# Antibody Fv designs against a TIGR03085 family protein

The target is a TIGR03085 family protein from Actinomycetota.

Target sequence: MSESLAHTERLGLVALFRSLGPSAPTLCQGWRTADLLAHLVLRERKPVAALGILVPPLSERTERLTLELASDFEANIRLFESGPPAWNPMRYLDAMVNGSEMLIHHEDVLRAQPGWRARVLSPQAQQETRRILRGAAQLMTRGAKVKVRPDPAGTLTPASGEVVIRGDVVDILLRVAGRTENVQVTIVGAEPDLALFENSRLGI

Starting Fv, numbered sequentially along each chain: VH: EVQLQQSGAELVKPGASVKLSCKASGYDIDDLTMYWVKQRPGQGPEWIGEIIPVLGTIKFNEKFKSKATLTVDKSSSTAYIQLSSLTSEDSAVYYCSSLLFPNGKLKYQRYWGQGTTLTVSS VL: DVVMTQTPKFLLVSAGDRVTITCKASQSVGSLVAWYQQKPGQSPKLLIYYASTRYTGVPDRFTGSGYGTDFTFTISAVQAEDLAVYFCQQLYSPPYTFGGGTKLEIK

This is the structural model for those sequences.
Amino acid sequence: MSESLAHTERLGLVALFRSLGPSAPTLCQGWRTADLLAHLVLRERKPVAALGILVPPLSERTERLTLELASDFEANIRLFESGPPAWNPMRYLDAMVNGSEMLIHHEDVLRAQPGWRARVLSPQAQQETRRILRGAAQLMTRGAKVKVRPDPAGTLTPASGEVVIRGDVVDILLRVAGRTENVQVTIVGAEPDLALFENSRLGI
Amino acid sequence: EVQLQQSGAELVKPGASVKLSCKASGYDIDDLTMYWVKQRPGQGPEWIGEIIPVLGTIKFNEKFKSKATLTVDKSSSTAYIQLSSLTSEDSAVYYCSSLLFPNGKLKYQRYWGQGTTLTVSS
Amino acid sequence: DVVMTQTPKFLLVSAGDRVTITCKASQSVGSLVAWYQQKPGQSPKLLIYYASTRYTGVPDRFTGSGYGTDFTFTISAVQAEDLAVYFCQQLYSPPYTFGGGTKLEIK
């Protein structure tokens, strides 16, 4: 039985949290490692997250709960490492949903550290990430003002009204998720489509 | 930074052809979208056409479709425009321009060559 | 082809004056308009794109606005170095046409 991308990325992220401590930077604006960890724990233990639905922006109450959890970093690492509780259907969700969340946040921590280097994923992890990208990219780019097509293989030609994002599969996934810092992709398209792309919001 | 270095001024006779060059440096030419502009003295620029070197895509202003040919030599990082059957109406400054849209910046970047003066006279 | 009708063709102003230049498109181009400055003997220089987004390094006195067919470019307080010809360009559909230009001179 092969380990899922979500599982391996969770363990990698746990290792990063342990080694960096609660005050390291992340690419999530305004969040240090303690804040991101508390967010992840809260997401996996809320009734809304149990339905496998993408979580809307945090409410004021949720933000307060996240802050309170962030004050107990080691306890939150243990909670996060154990994954969603058995009663939460999120535990059994499609590898796309769980895998993208874990991989993106693993990179959010990794790439925020001084001297960071891009990871070399196993061939199986790369293949699973390509699969996730195909499914997630349509959702994450639905708000764009132009059609956005991921192209990790470098084989696509943008039609009128389209742009293509070329690069390593992880970088493309981060870019469609709205990350721009420390992400290396090339956006290819005609000038009007590039102008529309620049003025688009990506991610959820 | 992208730099676009265009070839020198040309003086040619009516009926001839000429090939103007635009060498891109600072980035792989496959990372650029490039277009060409004609500008006669005292007039606004005219967009001639574009090429996306990584894709080979070429679009033209219909006015220039039979006049101009756009090509790229990727090994030399040089874009070309060839103008055929020259007349005095083709006398102008010709600019190449490129668009680079690097992901690490939130704004796209537009670069221009210095222009090449073409004079067609008998 | 989308025709960009740019007015005025010529402005003579004093330093510190507010300058307004307009472009009208023959059909809607959304926000896909750019504004260029071209000083004598130089290549065009991008100032504004996407109708109102200031290009990197462009001073705050240069602004753009508009949507659809009517576009405005403004210099809030003209400086001597702003002597140039200014052009709009639509980026909605090929050919990506330019306006006829506005020559700005400073007294």

Every structure and binding effect described here is computed, not measured.

## Design 1

The changes are VH N103→Q / VL Y50→S. VH N103 hydrogen-bonds to target R175 and the V183 backbone, and VL Y50 to target K145. Predicted affinity falls, and the starting Fv remains the baseline. The variant cannot be placed reliably, so its contacts offer no explanation.

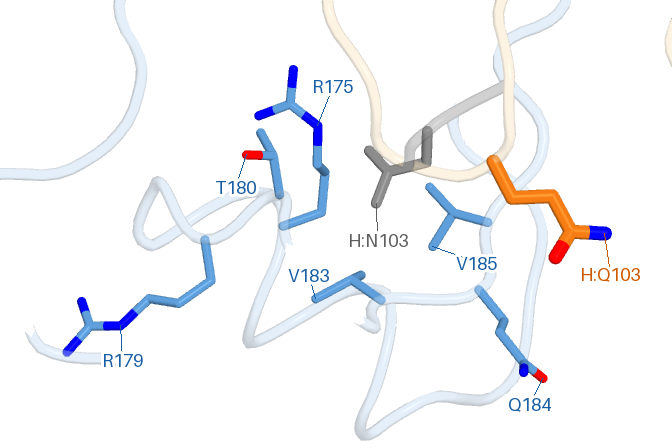
VH N103→Q, with the old side chain gray, the new one orange, and target residues including R175, V183 and V185 blue. Dashes in these pictures mark polar contacts in a single prediction; the description keeps to bonds found in a majority of the models.

## Design 2

This design makes VH Y35→Q / L55→K / Q109→K. VH Y35 grazes target E191, VH L55 rests against target T157, P158 and V188, and VH Q109 has no lasting contact. A large predicted gain makes this the baseline.

VH Q35 hydrogen-bonds to target E191, and the VH K55 backbone to target T157. Target R166 gains a salt bridge with VH D31 and a hydrogen bond to the VH D30 backbone. The added polar pairing may explain the gain, though no single change can be credited.

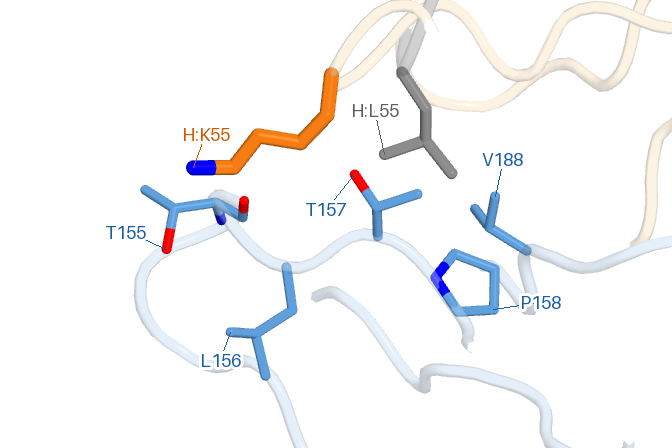
VH L55→K beside target T157, P158 and V188.

## Design 3

Next come VH L99→Y / VH N103→L / VL Y50→H. VH L99 contacts target E191 and L194, VH N103 pairs backbones with target V185, and VL Y50 hydrogen-bonds to target K145. The combination is computed to be strongly unfavorable.

VH L103 keeps the backbone pairing and VH Y99 adds bonds to the target backbone, but the K145 bond disappears, as does the one between VH Q35 and target E191. The bulkier tyrosine may disturb its neighbors.

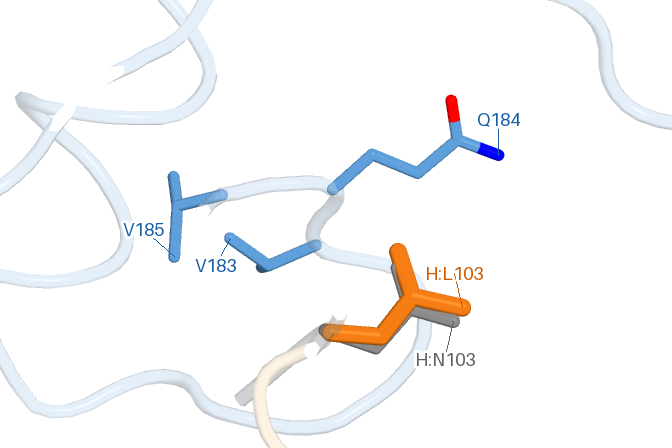
VH N103→L beside target V183, Q184 and V185.

## Design 4

The changes are VH I52→E / L106→F / K107→H. VH I52 lies against target P158 and G189, VH L106 meets target T180, and VH K107 brushes target E198. Predicted affinity falls sharply. No dependable pose emerges, so a penalty for placing charge at a nonpolar contact is only a guess.

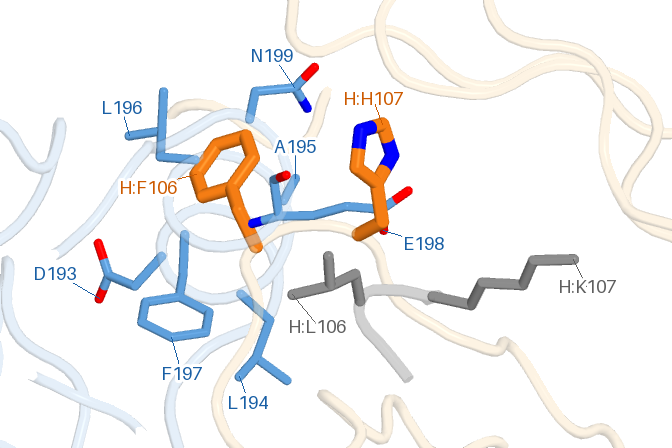
VH L106→F / K107→H, overlaid on the baseline pose near target L194, F197 and E198.

## Design 5

This design tests VH T33→A / F101→G. VH T33 hydrogen-bonds to the target G189 backbone. VH F101 pairs backbones with target I187 and nestles among I187, L194, F197 and E198. The result is a large predicted loss.

Both smaller residues make only glancing contact. Uncovering the largely hydrophobic patch and loosening CDR-H3 with glycine are likely costs, though the lost threonine bond may contribute.

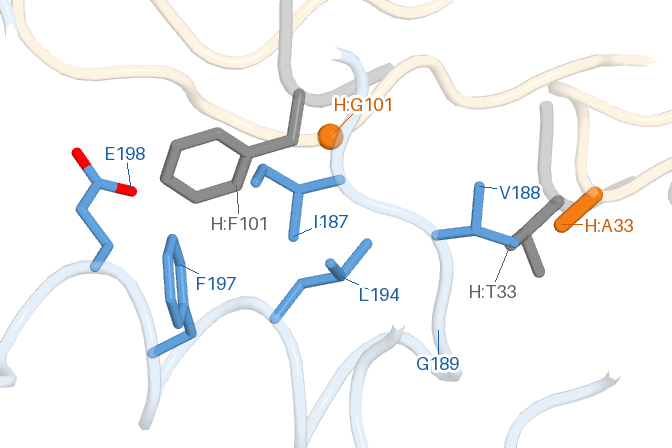
VH F101→G / T33→A with target I187, G189, L194 and F197.

## Design 6

Here the changes are VH D31→K / VH F101→N / VL L91→V. VH D31 forms a salt bridge with target R166, VH F101 covers the hydrophobic patch, and VL L91 touches target E191. Together they are predicted to destabilize the complex greatly.

VL V91 keeps its contact, but VH K31 loses the bridge. VH N101 retains the backbone bond to target I187 while losing L194, F197 and E198. Backbone pairing apparently cannot make up for the missing ring and acid.

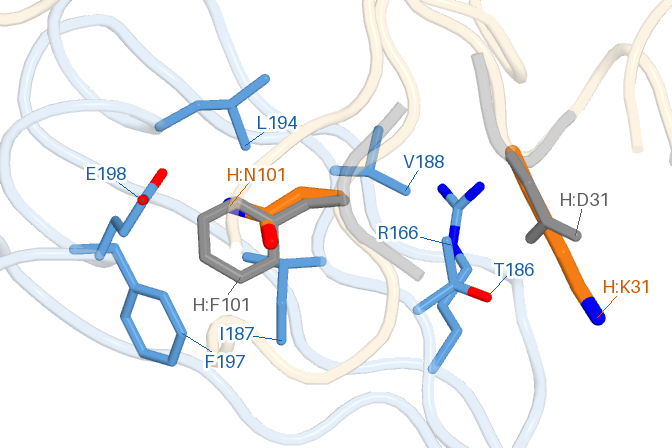
VH F101→N / D31→K with target R166, I187, L194 and F197.

## Design 7

VH P102→L / N103→T alters adjacent CDR-H3 residues. The proline skims target V185, and the asparagine pairs backbones with it. Predicted affinity rises, and this becomes the baseline.

VH L102 lies against target T186, while VH T103 hydrogen-bonds to target R175 and contacts V183 and V185. VH Y27 gains a contact and VH D31 a hydrogen bond with target T186, and VH D28 bridges to target R166. A closer fit along this strand plausibly outweighs the hydrogen bonds lost from VH D30, T33 and Q35.

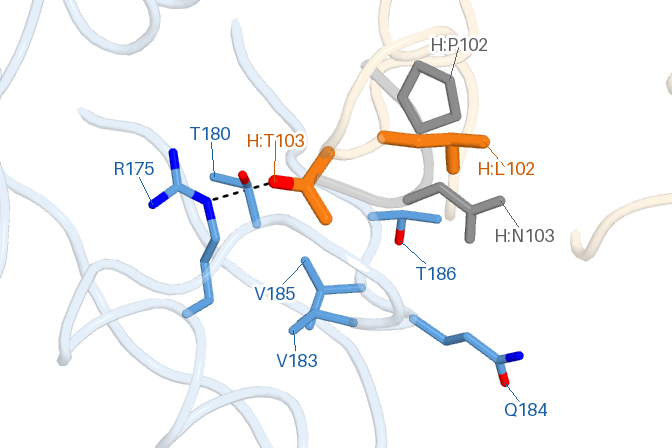
VH P102→L / N103→T with target R175, V183, V185 and T186.

## Design 8

VL Y50→S / Y92→L replaces tyrosines that lightly touch target A195 and P192, respectively. The pair is predicted to diminish binding. VL S50 has no persistent contact and VL L92 stays marginal, differences too small to explain the loss clearly.

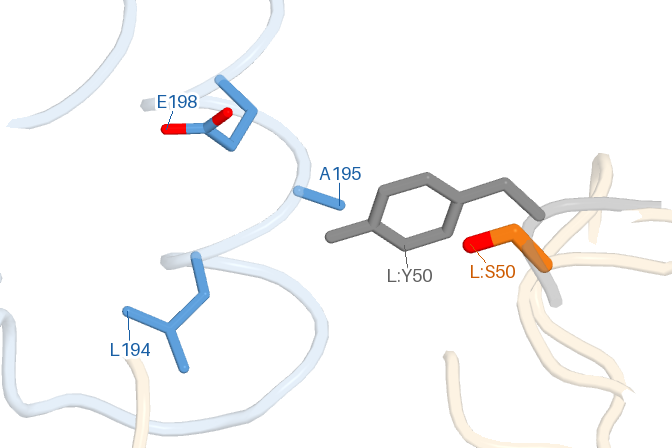
VL Y50→S near target L194, A195 and E198.

## Design 9

The changes are VH D28→R / Y108→R. VH D28 forms a salt bridge with target R166, and VH Y108 hydrogen-bonds to target E191. Predicted affinity is about level, and the baseline stays.

VH R28 brings positive charge close to target R166, while VH R108 gains a salt bridge with target E191. The repulsion and attraction may cancel.

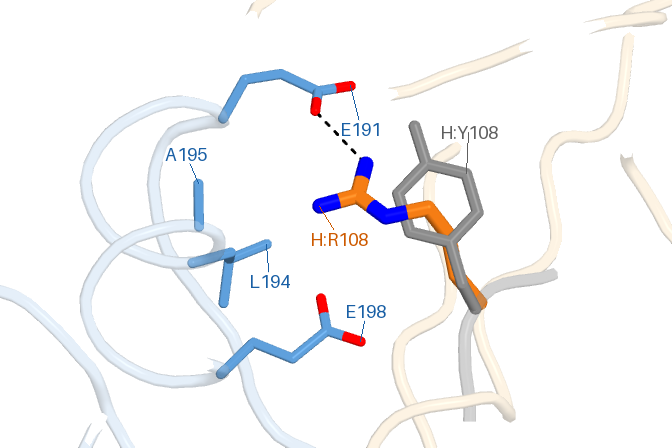
VH Y108→R near target E191, L194 and A195.

## Design 10

This design makes VH K55→R / VL L91→W. In the current baseline, VH K55 has no stable contact and VL L91 rests against target E191. Computed binding hardly moves, so neither change is kept.

VH R55 reaches target E162 and V164, and VL W91 still meets target E191. Both sites seem to accept a larger side chain with little net benefit.

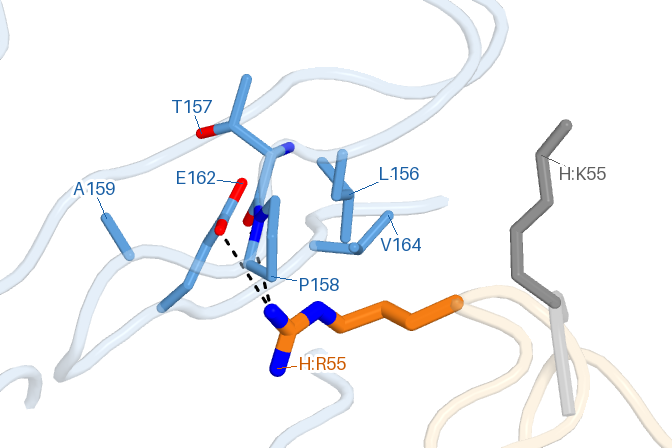
VH K55→R near target E162 and V164, with the baseline overlaid on the new pose.

## Design 11

VH D31→E / R110→L alters two salt-bridging residues, whose target partners are R166 and E191, respectively. Predicted affinity is essentially unchanged, and the baseline holds.

VH E31 preserves the bridge and the hydrogen bond to target T186, whereas VH L110 loses contact. Either acid seems to serve at VH 31, and the VH R110 bridge may be dispensable.

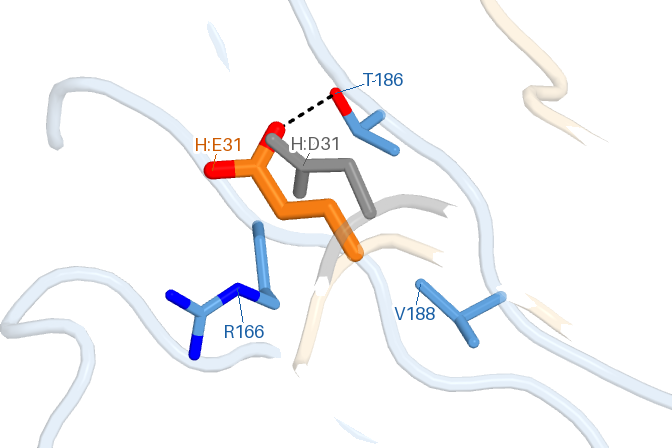
VH D31→E with target R166, T186 and V188.

## Design 12

Next is VH Q35→V / L100→T. VH Q35 now lacks a consistent target contact, and VH L100 only grazes target T186. The predicted loss is large.

Neither replacement engages the target. Target T186 loses its VH Y27 contact and VH D31 hydrogen bond, and VH T103 leaves target V183. The old residues may support loop shape, since their direct contacts do not explain so large an effect.

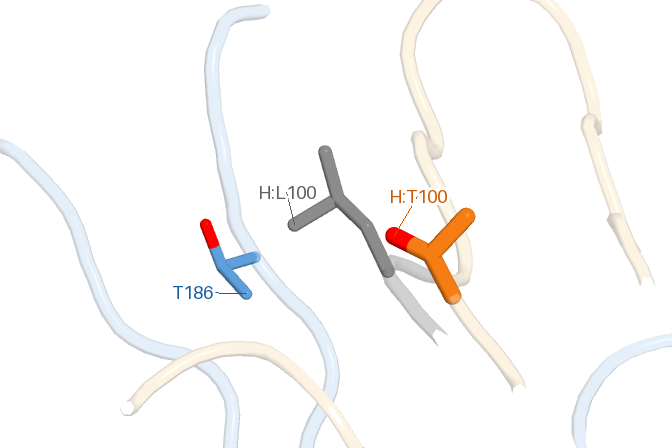
VH L100→T near target T186.

## Design 13

The changes are VH F101→Y / G104→L. VH F101 sits against target I187, L194 and E198, while VH G104 just reaches target T180. The design is computed to be unfavorable.

VH Y101 keeps the backbone pairing and adds a hydrogen bond to target E198. VH L104 makes only faint contacts, and VH T103 loses target V183. The hydroxyl may not repay the cost of shedding water, or the loop may need glycine's flexibility.

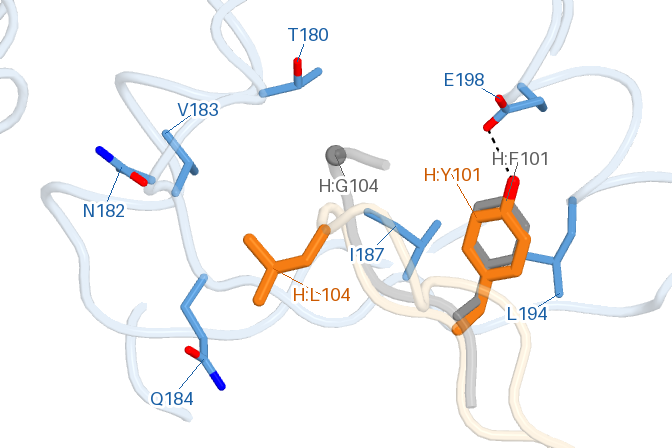
VH F101→Y / G104→L with target T180, V183, I187, L194 and E198.

## Design 14

This design tests VH V54→T / L99→Y. VH V54 brushes target L156 and T157, and VH L99 skims target E191 and L194. Predicted affinity falls.

VH T54 stays peripheral. VH Y99 hydrogen-bonds to the target G189 backbone, but VH Y27, D31 and K107 each lose an interaction. As in design 3, the tyrosine may gain contacts at the expense of others, though neither design isolates it.

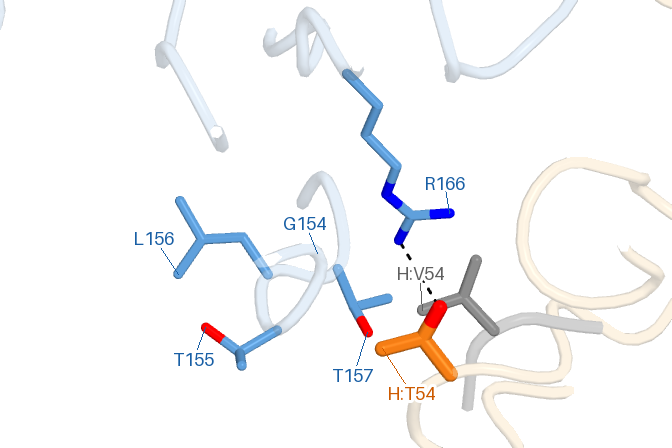
VH V54→T near target L156, T157 and R166.

## Design 15

The changes are VH L100→Y / VL Y96→L. VH L100 lightly touches target T186, and VL Y96 lies against target P192. They are predicted to destabilize the complex.

VH Y100 settles against target T186, which loses its VH Y27 contact and VH D31 hydrogen bond. VL L96 contacts target E191 instead of P192. Crowding near the strand or losing the ring-on-proline contact could be responsible.

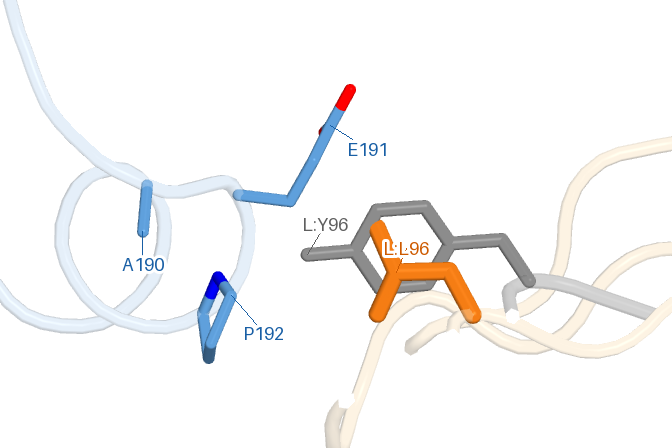
VL Y96→L beside target A190, E191 and P192.

## The resulting Fv

Design 7 is the best overall, with a large predicted gain over the start. It carries VH Y35→Q / L55→K / P102→L / N103→T / Q109→K, and its interface is modelled with confidence.

Final sequence: VH: EVQLQQSGAELVKPGASVKLSCKASGYDIDDLTMQWVKQRPGQGPEWIGEIIPVKGTIKFNEKFKSKATLTVDKSSSTAYIQLSSLTSEDSAVYYCSSLLFLTGKLKYKRYWGQGTTLTVSS VL: DVVMTQTPKFLLVSAGDRVTITCKASQSVGSLVAWYQQKPGQSPKLLIYYASTRYTGVPDRFTGSGYGTDFTFTISAVQAEDLAVYFCQQLYSPPYTFGGGTKLEIK

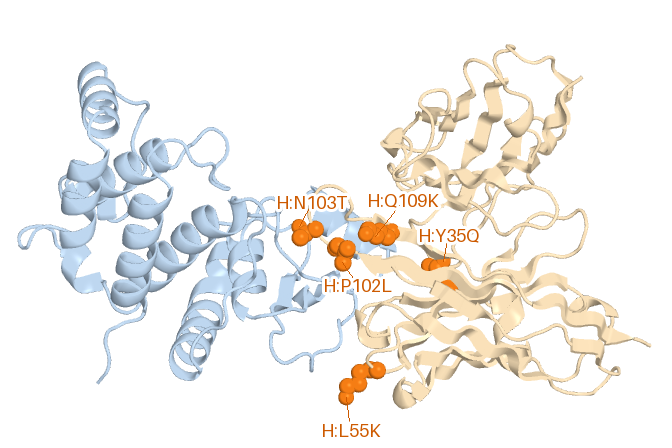
The final complex, with the target pale blue, the binder pale orange and side chains that differ from the start as orange spheres.

## What this target wants

The predictions favor a CDR-H3 that follows the target's T186–V188 strand. That means phenylalanine at VH 101 against target I187 and L194, leucine at VH 102 against target T186, and a compact polar residue at VH 103 beside target R175. They also favor an acid at VH 31 for target R166 and, less certainly, an aromatic at VL 96 for target P192. VH K107 pairs with target E198, while VH Y108 and R110 meet target E191 but each appears replaceable.

Predicted losses accompany shrinking VH F101, putting tyrosine at VH 99, and replacing VH L100 or VL Y50, even where direct contact is slight. Extra hydrogen bonds do not reliably raise predicted affinity when established contacts give way. Because every design combines changes, these preferences for individual positions remain inferences.